# Nanobody design review: a paired amphipathic helix target

The target was a paired amphipathic helix protein from Schizophyllaceae, or possibly one domain of it.

Target sequence: MDQRAAHTSRDESTSSRGPPPTPPLGTDLDVSDALSYLDTVKACFRDRPEVYREFLDAMKDLKNQSIDIRQCVDRVVELFRGYPDLIVGFNVFLPRGSILDPNTFAVVRLPGS

Starting nanobody, numbered sequentially rather than by an antibody scheme: QVQLQESGGGLVQAGGSLRLSCAASGSSLRIPFAGWYRQAPGKQRELVAVINSREIVYADSVKGRFTISRDNAKNTVYLQMDSLRPEDTAVYYCNALLVRLAWRAYWGQGTQVTVSS

Co-folded model of the target and the binder:
Amino acid sequence: MDQRAAHTSRDESTSSRGPPPTPPLGTDLDVSDALSYLDTVKACFRDRPEVYREFLDAMKDLKNQSIDIRQCVDRVVELFRGYPDLIVGFNVFLPRGSILDPNTFAVVRLPGS
Amino acid sequence: QVQLQESGGGLVQAGGSLRLSCAASGSSLRIPFAGWYRQAPGKQRELVAVINSREIVYADSVKGRFTISRDNAKNTVYLQMDSLRPEDTAVYYCNALLVRLAWRAYWGQGTQVTVSS
């Protein structure tokens, strides 16, 4: 077991730096999944905290519409190079009809509901 | 420790049905994202269906014939395939994002579906 009991008092800060990110526009995001994913990203890049900060910046830029979904996913895929679990996990933040393909790591927009 | 076990493939006549299952082992497990993909010989792997907390999405070629579903109590994702056609012949792969202590994405080993005319 290499989990350091992040659910106890030993984990003096379970929140990400700053306020929790707001879900992207037009999503019904499960807040507990979003927080769990962010905690995982932060823990994964503890030795390189700039990666977590740049990830939060990409999400902020998407929310502010400074970049589009494809640009955001491209930045996330590059930031998380070598961490395919985190790349696929980003799907939970994408709006309806956009899928990050776990095979190619490209955004696929499918017609439909 | 955690594995995806696919089952339900086989040989079926055109117009027939198959149900694919993708079972994840583990306790206290959630599946925020799962999907079925297929690869025919000489072709790239393509999306068939995806299910997540917000929506279910199908490839146009299978819409109306295939149904993806999930049983969270059994940690299992299903693909019900009806009105099968020879062009549905492929190896079908399950992909799932599993959350227990960490977020991990897995691919199944694939199950062959062969639809004869």

Every structure and outcome below was computed, and none was measured.

## N95D and L101Y

Both substitutions fell in the binder's CDR3, where N95 rested against target P102 and L101 had no consistent partner. With N95D and L101Y, predicted binding came out weaker than for the starting sequence, which remained the working design. No reliable pose emerged. A charge beside the nonpolar proline may have been unfavorable, but the two effects could not be separated.

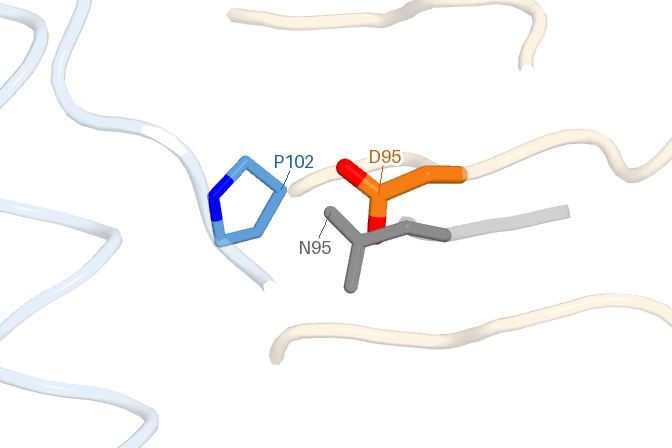
N95D beside target P102, with the old side chain in gray, the new one in orange and the target in blue. Here and below, any dashes link polar atoms that lie close in one sampled model; the text goes by what most predictions agree on, which may be fewer bonds.

## R54F and N95Q

Binder R54, in CDR2, lay against target D28 and hydrogen-bonded to the target backbone at N91, V92 and L94, while its own backbone bonded to target R96. Binder N95 touched target P102. This variant was predicted to bind more weakly than the working design. Its placement was uncertain, but phenylalanine cannot donate arginine's side-chain hydrogen bonds, a plausible cost.

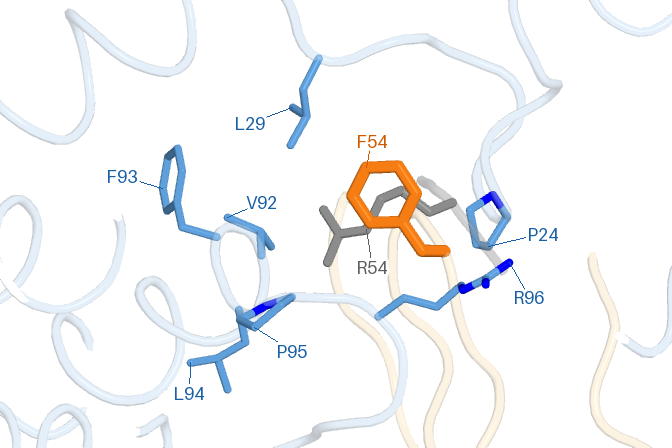
R54F with target P24, L29 and V92 through R96.

## R54F and L97Y

The same replacement of the hydrogen-bonding R54 was paired with a substitution at CDR3 L97, which contacted target V88 and G89. The binder bearing R54F and L97Y underperformed the working design in the predictions. It had no dependable pose. Beyond the loss of arginine, tyrosine may have been too bulky against the target helix.

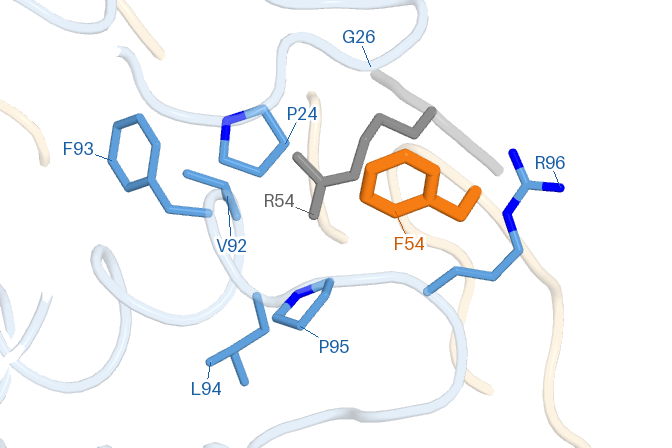
R54F with target P24, G26 and V92 through R96.

## R30G and V50A

CDR1 R30 formed a salt bridge with target D33, and CDR2 V50 grazed target I99. With R30G and V50A, computed binding came out far weaker than for the working design. The complex could not be modelled confidently. Glycine removed the positive charge and may have loosened the loop, while alanine offered less nonpolar surface.

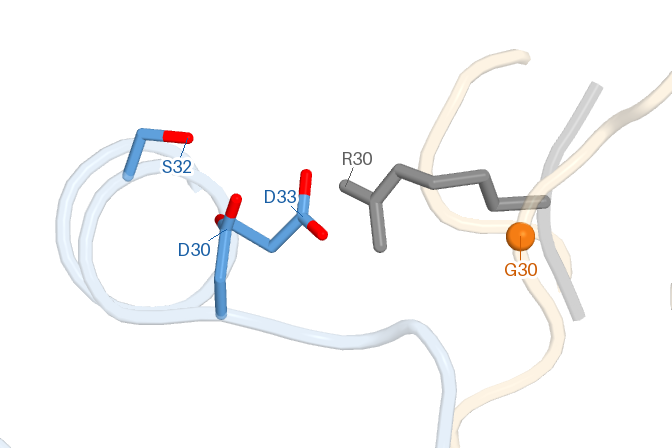
R30G near target D30, S32 and D33.

## E55Q and A105K

CDR2 E55 lay against target R96 and hydrogen-bonded to the backbone of target G97. CDR3 A105 touched target V88 and bonded through its backbone to target D85. On evaluation, this binder was expected to bind more weakly than the working design. No clear pose was found. Losing the acid near target R96 or placing lysine by the nonpolar V88 could have contributed.

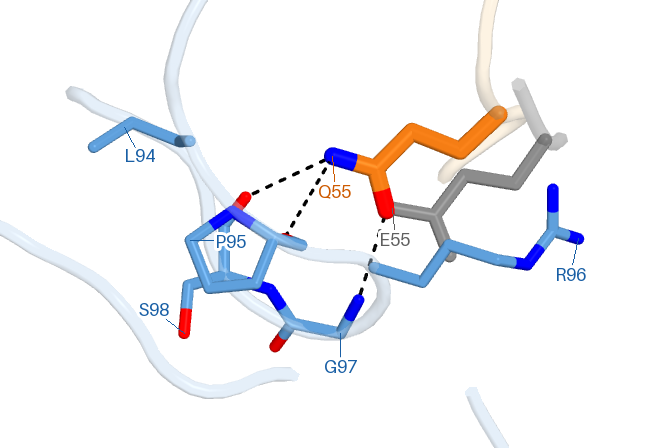
E55Q with target L94 through S98.

## L97E and R104K

In CDR3, L97 covered target V88 and G89, while R104 only brushed target D85. The binder bearing L97E and R104K fell far short of the working design in predicted binding. Its position on the target was unresolved. Burying a carboxylate on a nonpolar patch seemed a likelier cause than the conservative lysine substitution, though neither was tested alone.

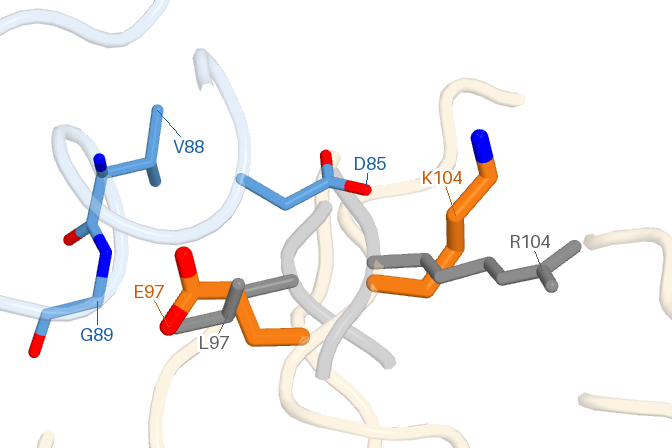
L97E and R104K with target D85, V88 and G89.

## R54I and L97F

This variant replaced binder R54, which bonded to the target backbone around N91 to L94, and binder L97, which met target V88 and G89. With R54I and L97F, modelled binding came out far weaker than for the working design. There was no trustworthy pose. Missing hydrogen bonds and crowding by the aromatic ring were both possible reasons.

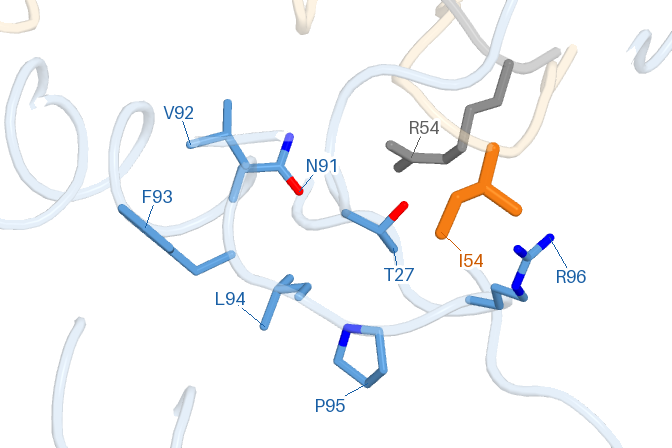
R54I with target T27 and N91 through R96.

## S53K and L97I

CDR2 S53 made only glancing contact with target D28, and binder L97 sat on target V88 and G89. This variant was predicted to bind more weakly than the working design.

K53 reached target D28 and L29 and formed a salt bridge with D33, while I97 kept only target V88. Binder R54 lost its bond to target L94 and came near the like-charged target R96, and binder W107 left target N103. These disturbances may have outweighed the new salt bridge.

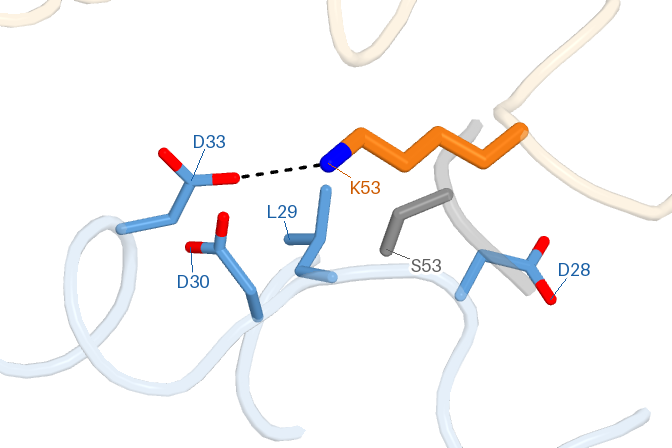
S53K with target D28, L29, D30 and D33.

## S28N and A105L

CDR1 S28 had no lasting contact with the target. Binder A105 touched target V88 and made a backbone hydrogen bond to target D85. The binder bearing S28N and A105L far outperformed the working design in the predictions and replaced it.

L105 kept the backbone bond and spread over target P84, D85 and V88, whereas N28 found no partner. Binder F33 gained target V88 and framework R45 gained a backbone bond to target N103, although binder L97 lost target G89. Fuller coverage of the helix by leucine was the likelier benefit, but it was not isolated.

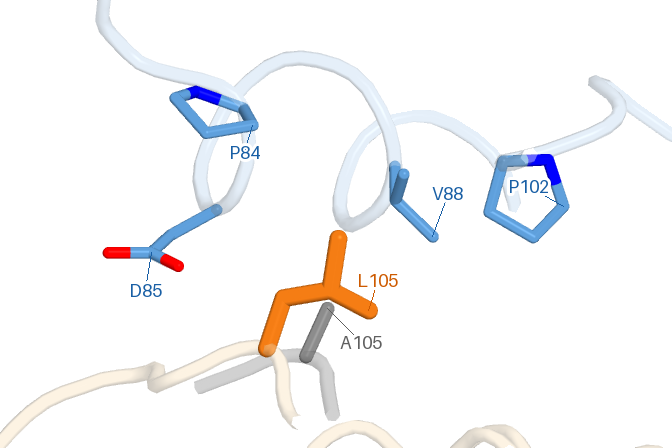
A105L with target P84, D85, V88 and P102.

## R54Y and E55D

Binder R54 now contacted target D28, L94 and P95, with hydrogen bonds to N91, L94 and R96. Binder E55 met target R96 and G97. With R54Y and E55D, predicted binding came out far weaker than for the working design.

The pose shifted, and Y54 retained only target D28. D55 formed a salt bridge with target R96, but binder N95 and W107 lost their contacts on the target's P102–N103 loop. Losing arginine's hydrogen bonds may have let the binder slip.

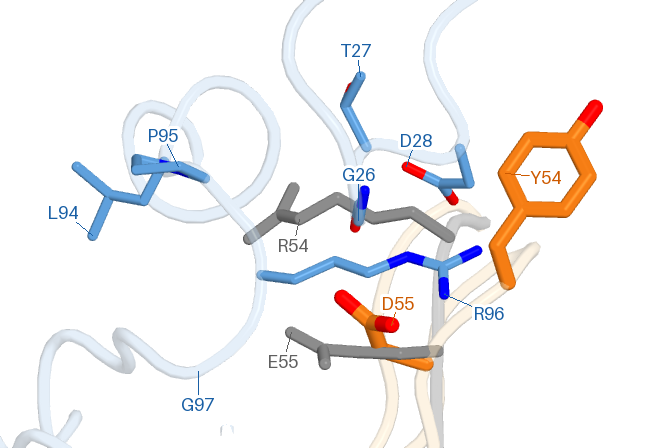
R54Y and E55D with target G26 through D28 and L94 through G97.

## E55D and V57D

In CDR2, E55 engaged target R96 and G97, and V57 lay on target I99 and L110. Once evaluated, this binder was expected to bind far more weakly than the working design.

Both aspartates kept those partners, but binder R45, N95 and L105 lost packing against target N103, P102 and P84, respectively. The likeliest problem was the charge of D57, held against two hydrophobic side chains.

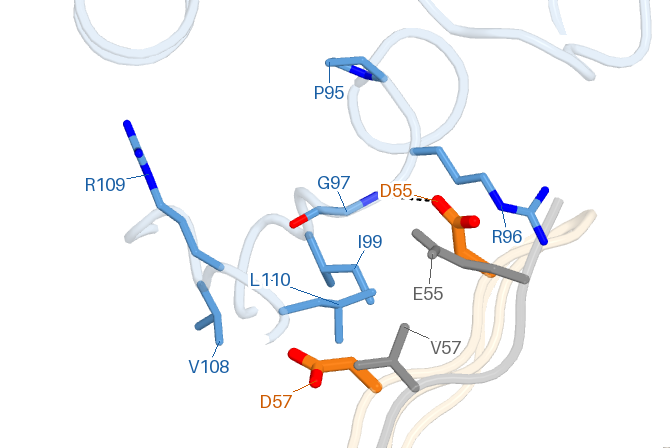
E55D and V57D with target residues including R96, G97, I99 and L110.

## R30N and R54S

Binder R30 supplied the salt bridge to target D33, and binder R54 the hydrogen bonds around target N91 and L94. The binder bearing R30N and R54S was computed to underperform the working design by a wide margin.

N30 still hydrogen-bonded to target D33, but S54 made no stable contact. The pose moved, separating binder N95 from target P102 and binder W107 from target N103. Serine was probably too short to reach the target backbone, and the lost salt bridge may have added to the cost.

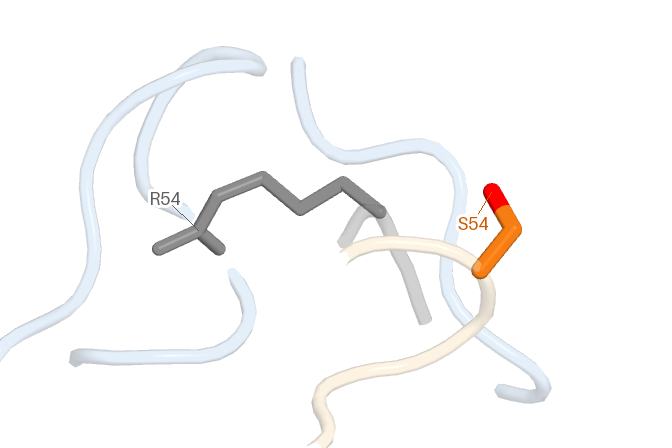
R54S, with the old binder laid onto the new pose and no target residue close enough to draw.

## F33I and E55D

CDR1 F33 contacted target V88, N91, I99 and P102, while binder E55 touched target R96 and bonded to the G97 backbone. With F33I and E55D, predicted binding came out stronger than for the working design, and both were carried forward.

In a shifted pose, I33 kept target N91 and P102, and D55 added target I99 and L110 to the earlier contacts. Binder V50, N52 and R54 gained packing on target P102, I99 and R96, respectively, while framework Y37 and R45 let go of target P102 and N103. The smaller side chains may have let CDR2 settle closer. E55D had also appeared in two much poorer variants, so its accompanying substitution evidently mattered.

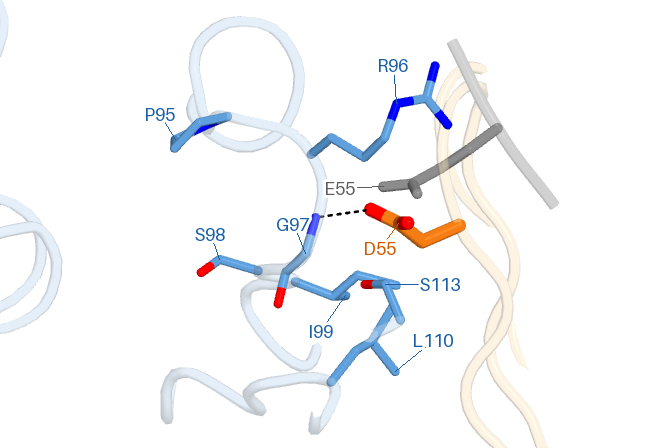
E55D with target P95 through I99, L110 and S113.

## P32F and R100G

CDR1 P32 rested on target L29, and CDR3 R100 had no regular target partner. This variant was predicted to bind more strongly than the working design and took its place.

F32 lay against target N91 and V92, and G100 stayed out of contact. Binder R54 gained target D28, while binder I33, W103 and L105 lost target N91, V92 and V88, respectively. The ring may have covered the end of this target helix better, though a change in CDR3 flexibility or charge could also have helped.

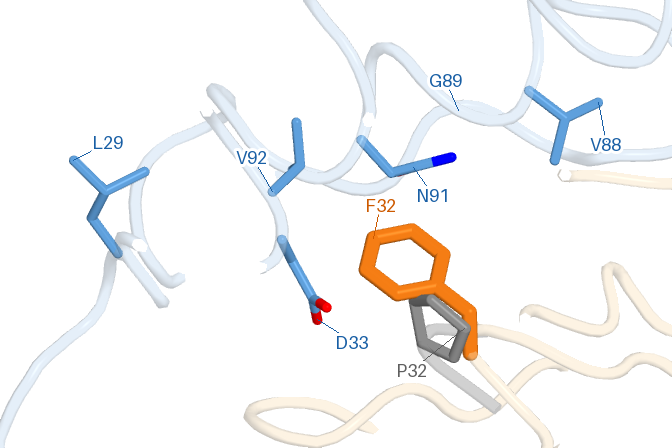
P32F with target L29, D33, V88, G89, N91 and V92.

## I33L and D55F

Binder I33 touched target P102. Binder D55 contacted target R96, I99 and L110 and bonded to the G97 backbone. The binder bearing I33L and D55F underperformed the working design in modelled binding.

L33 kept target P102. F55 lay along target R96 through I99 without the hydrogen bond, and binder V50 and V57 lost target P102 and V108, respectively. New contacts from binder Y37, R45 and N95 apparently did not make up for this disruption of CDR2.

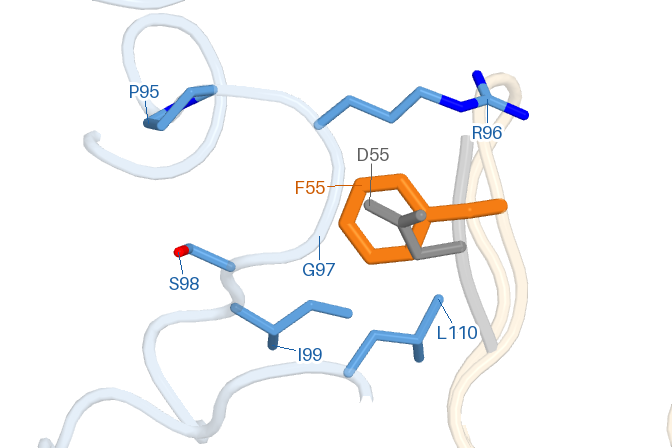
D55F with target P95 through I99 and L110.

## V57A and A102T

Binder V57 sat against target V108 and L110, while CDR3 A102 had no persistent contact. With V57A and A102T, predicted binding came out about equal to that of the working design, which was kept. A57 only skimmed target I99, V108 and L110, and T102 remained unengaged. Valine's packing therefore seemed to contribute little, unless threonine offset its loss.

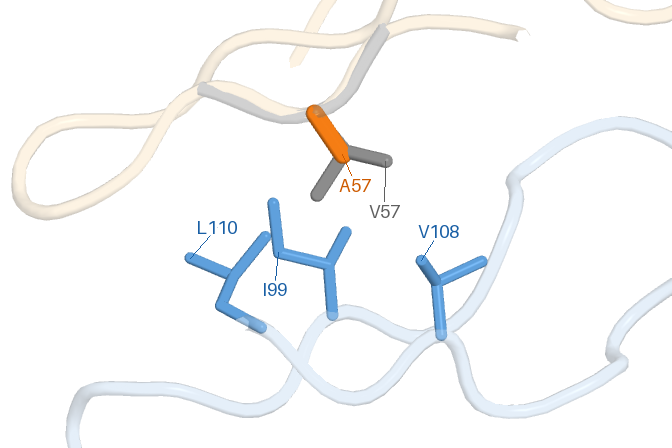
V57A with target I99, V108 and L110.

## V50A and V57M

In CDR2, V50 contacted target I99 and P102, and V57 contacted target V108 and L110. This binder was predicted to bind far more weakly than the working design.

M57 kept both partners, but A50 scarcely reached target I99. Binder I33, R54 and D55 lost packing on target P102, R96 and I99, respectively, despite gains at binder N95 and L105. A gap at position 50 was a plausible cause, consistent with the earlier V50A variant, although methionine's bulk could not be excluded.

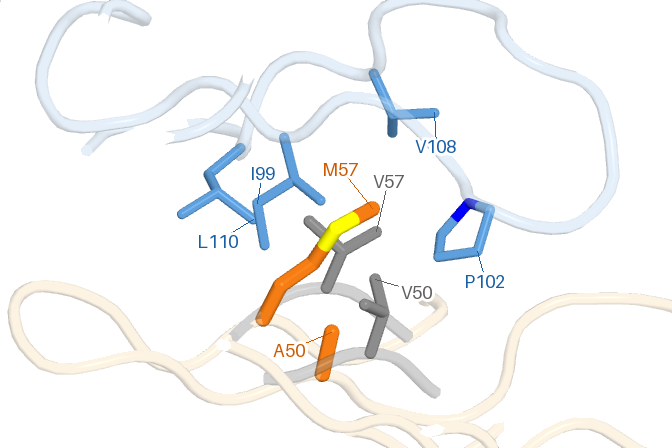
V50A and V57M with target I99, P102, V108 and L110.

## The resulting design

The best design carried S28N, P32F, F33I, E55D, R100G and A105L. It was predicted to bind far better than the starting nanobody, and its interface was modelled with confidence.

Final sequence: QVQLQESGGGLVQAGGSLRLSCAASGSNLRIFIAGWYRQAPGKQRELVAVINSRDIVYADSVKGRFTISRDNAKNTVYLQMDSLRPEDTAVYYCNALLVGLAWRLYWGQGTQVTVSS

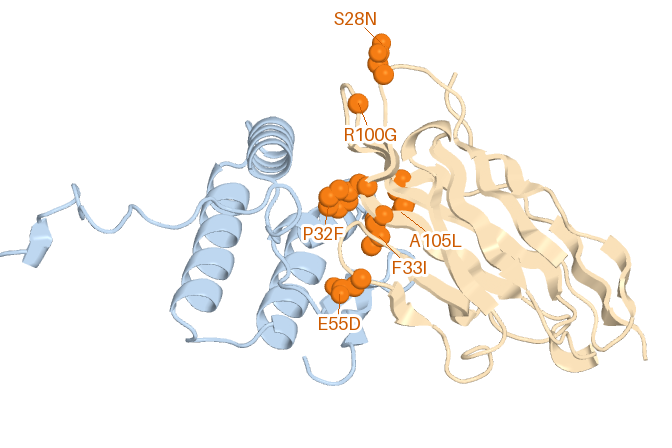
The final complex, with the target in pale blue, the binder in pale orange and the side chains that differ from the start as orange spheres.

## What the predictions favored

Because substitutions came in pairs, preferences at single positions were inferred. The predictions favored three polar anchors on the binder: R30 against target D33, R54 bonding to the target backbone at N91 and L94, and an acid at 55 bonding to the backbone of target G97. Every variant that replaced either arginine fared worse.

They also favored nonpolar side chains of suitable size. Binder F32 covered target N91 and V92, I33 and V50 met target P102, and leucines at 97 and 105 lay along the target helix around D85. Binder W103 contacted target D33, S36, Y37 and G89, and binder R104 ended in a salt bridge with target D85. Framework Y37, R45 and W107 met the target at D101 and N103. Neither these framework residues nor W103 were varied, so their importance was untested.

The predictions argued against acids at binder positions 57, 95 and 97, aromatic rings at 54, 55 and 97, lysine at 105 and alanine at 50, although alanine was tolerated at 57. New salt bridges did not rescue variants that disturbed binder R54. The favored route was to preserve its hold on the target backbone and refine the hydrophobic fit across the rest of the interface.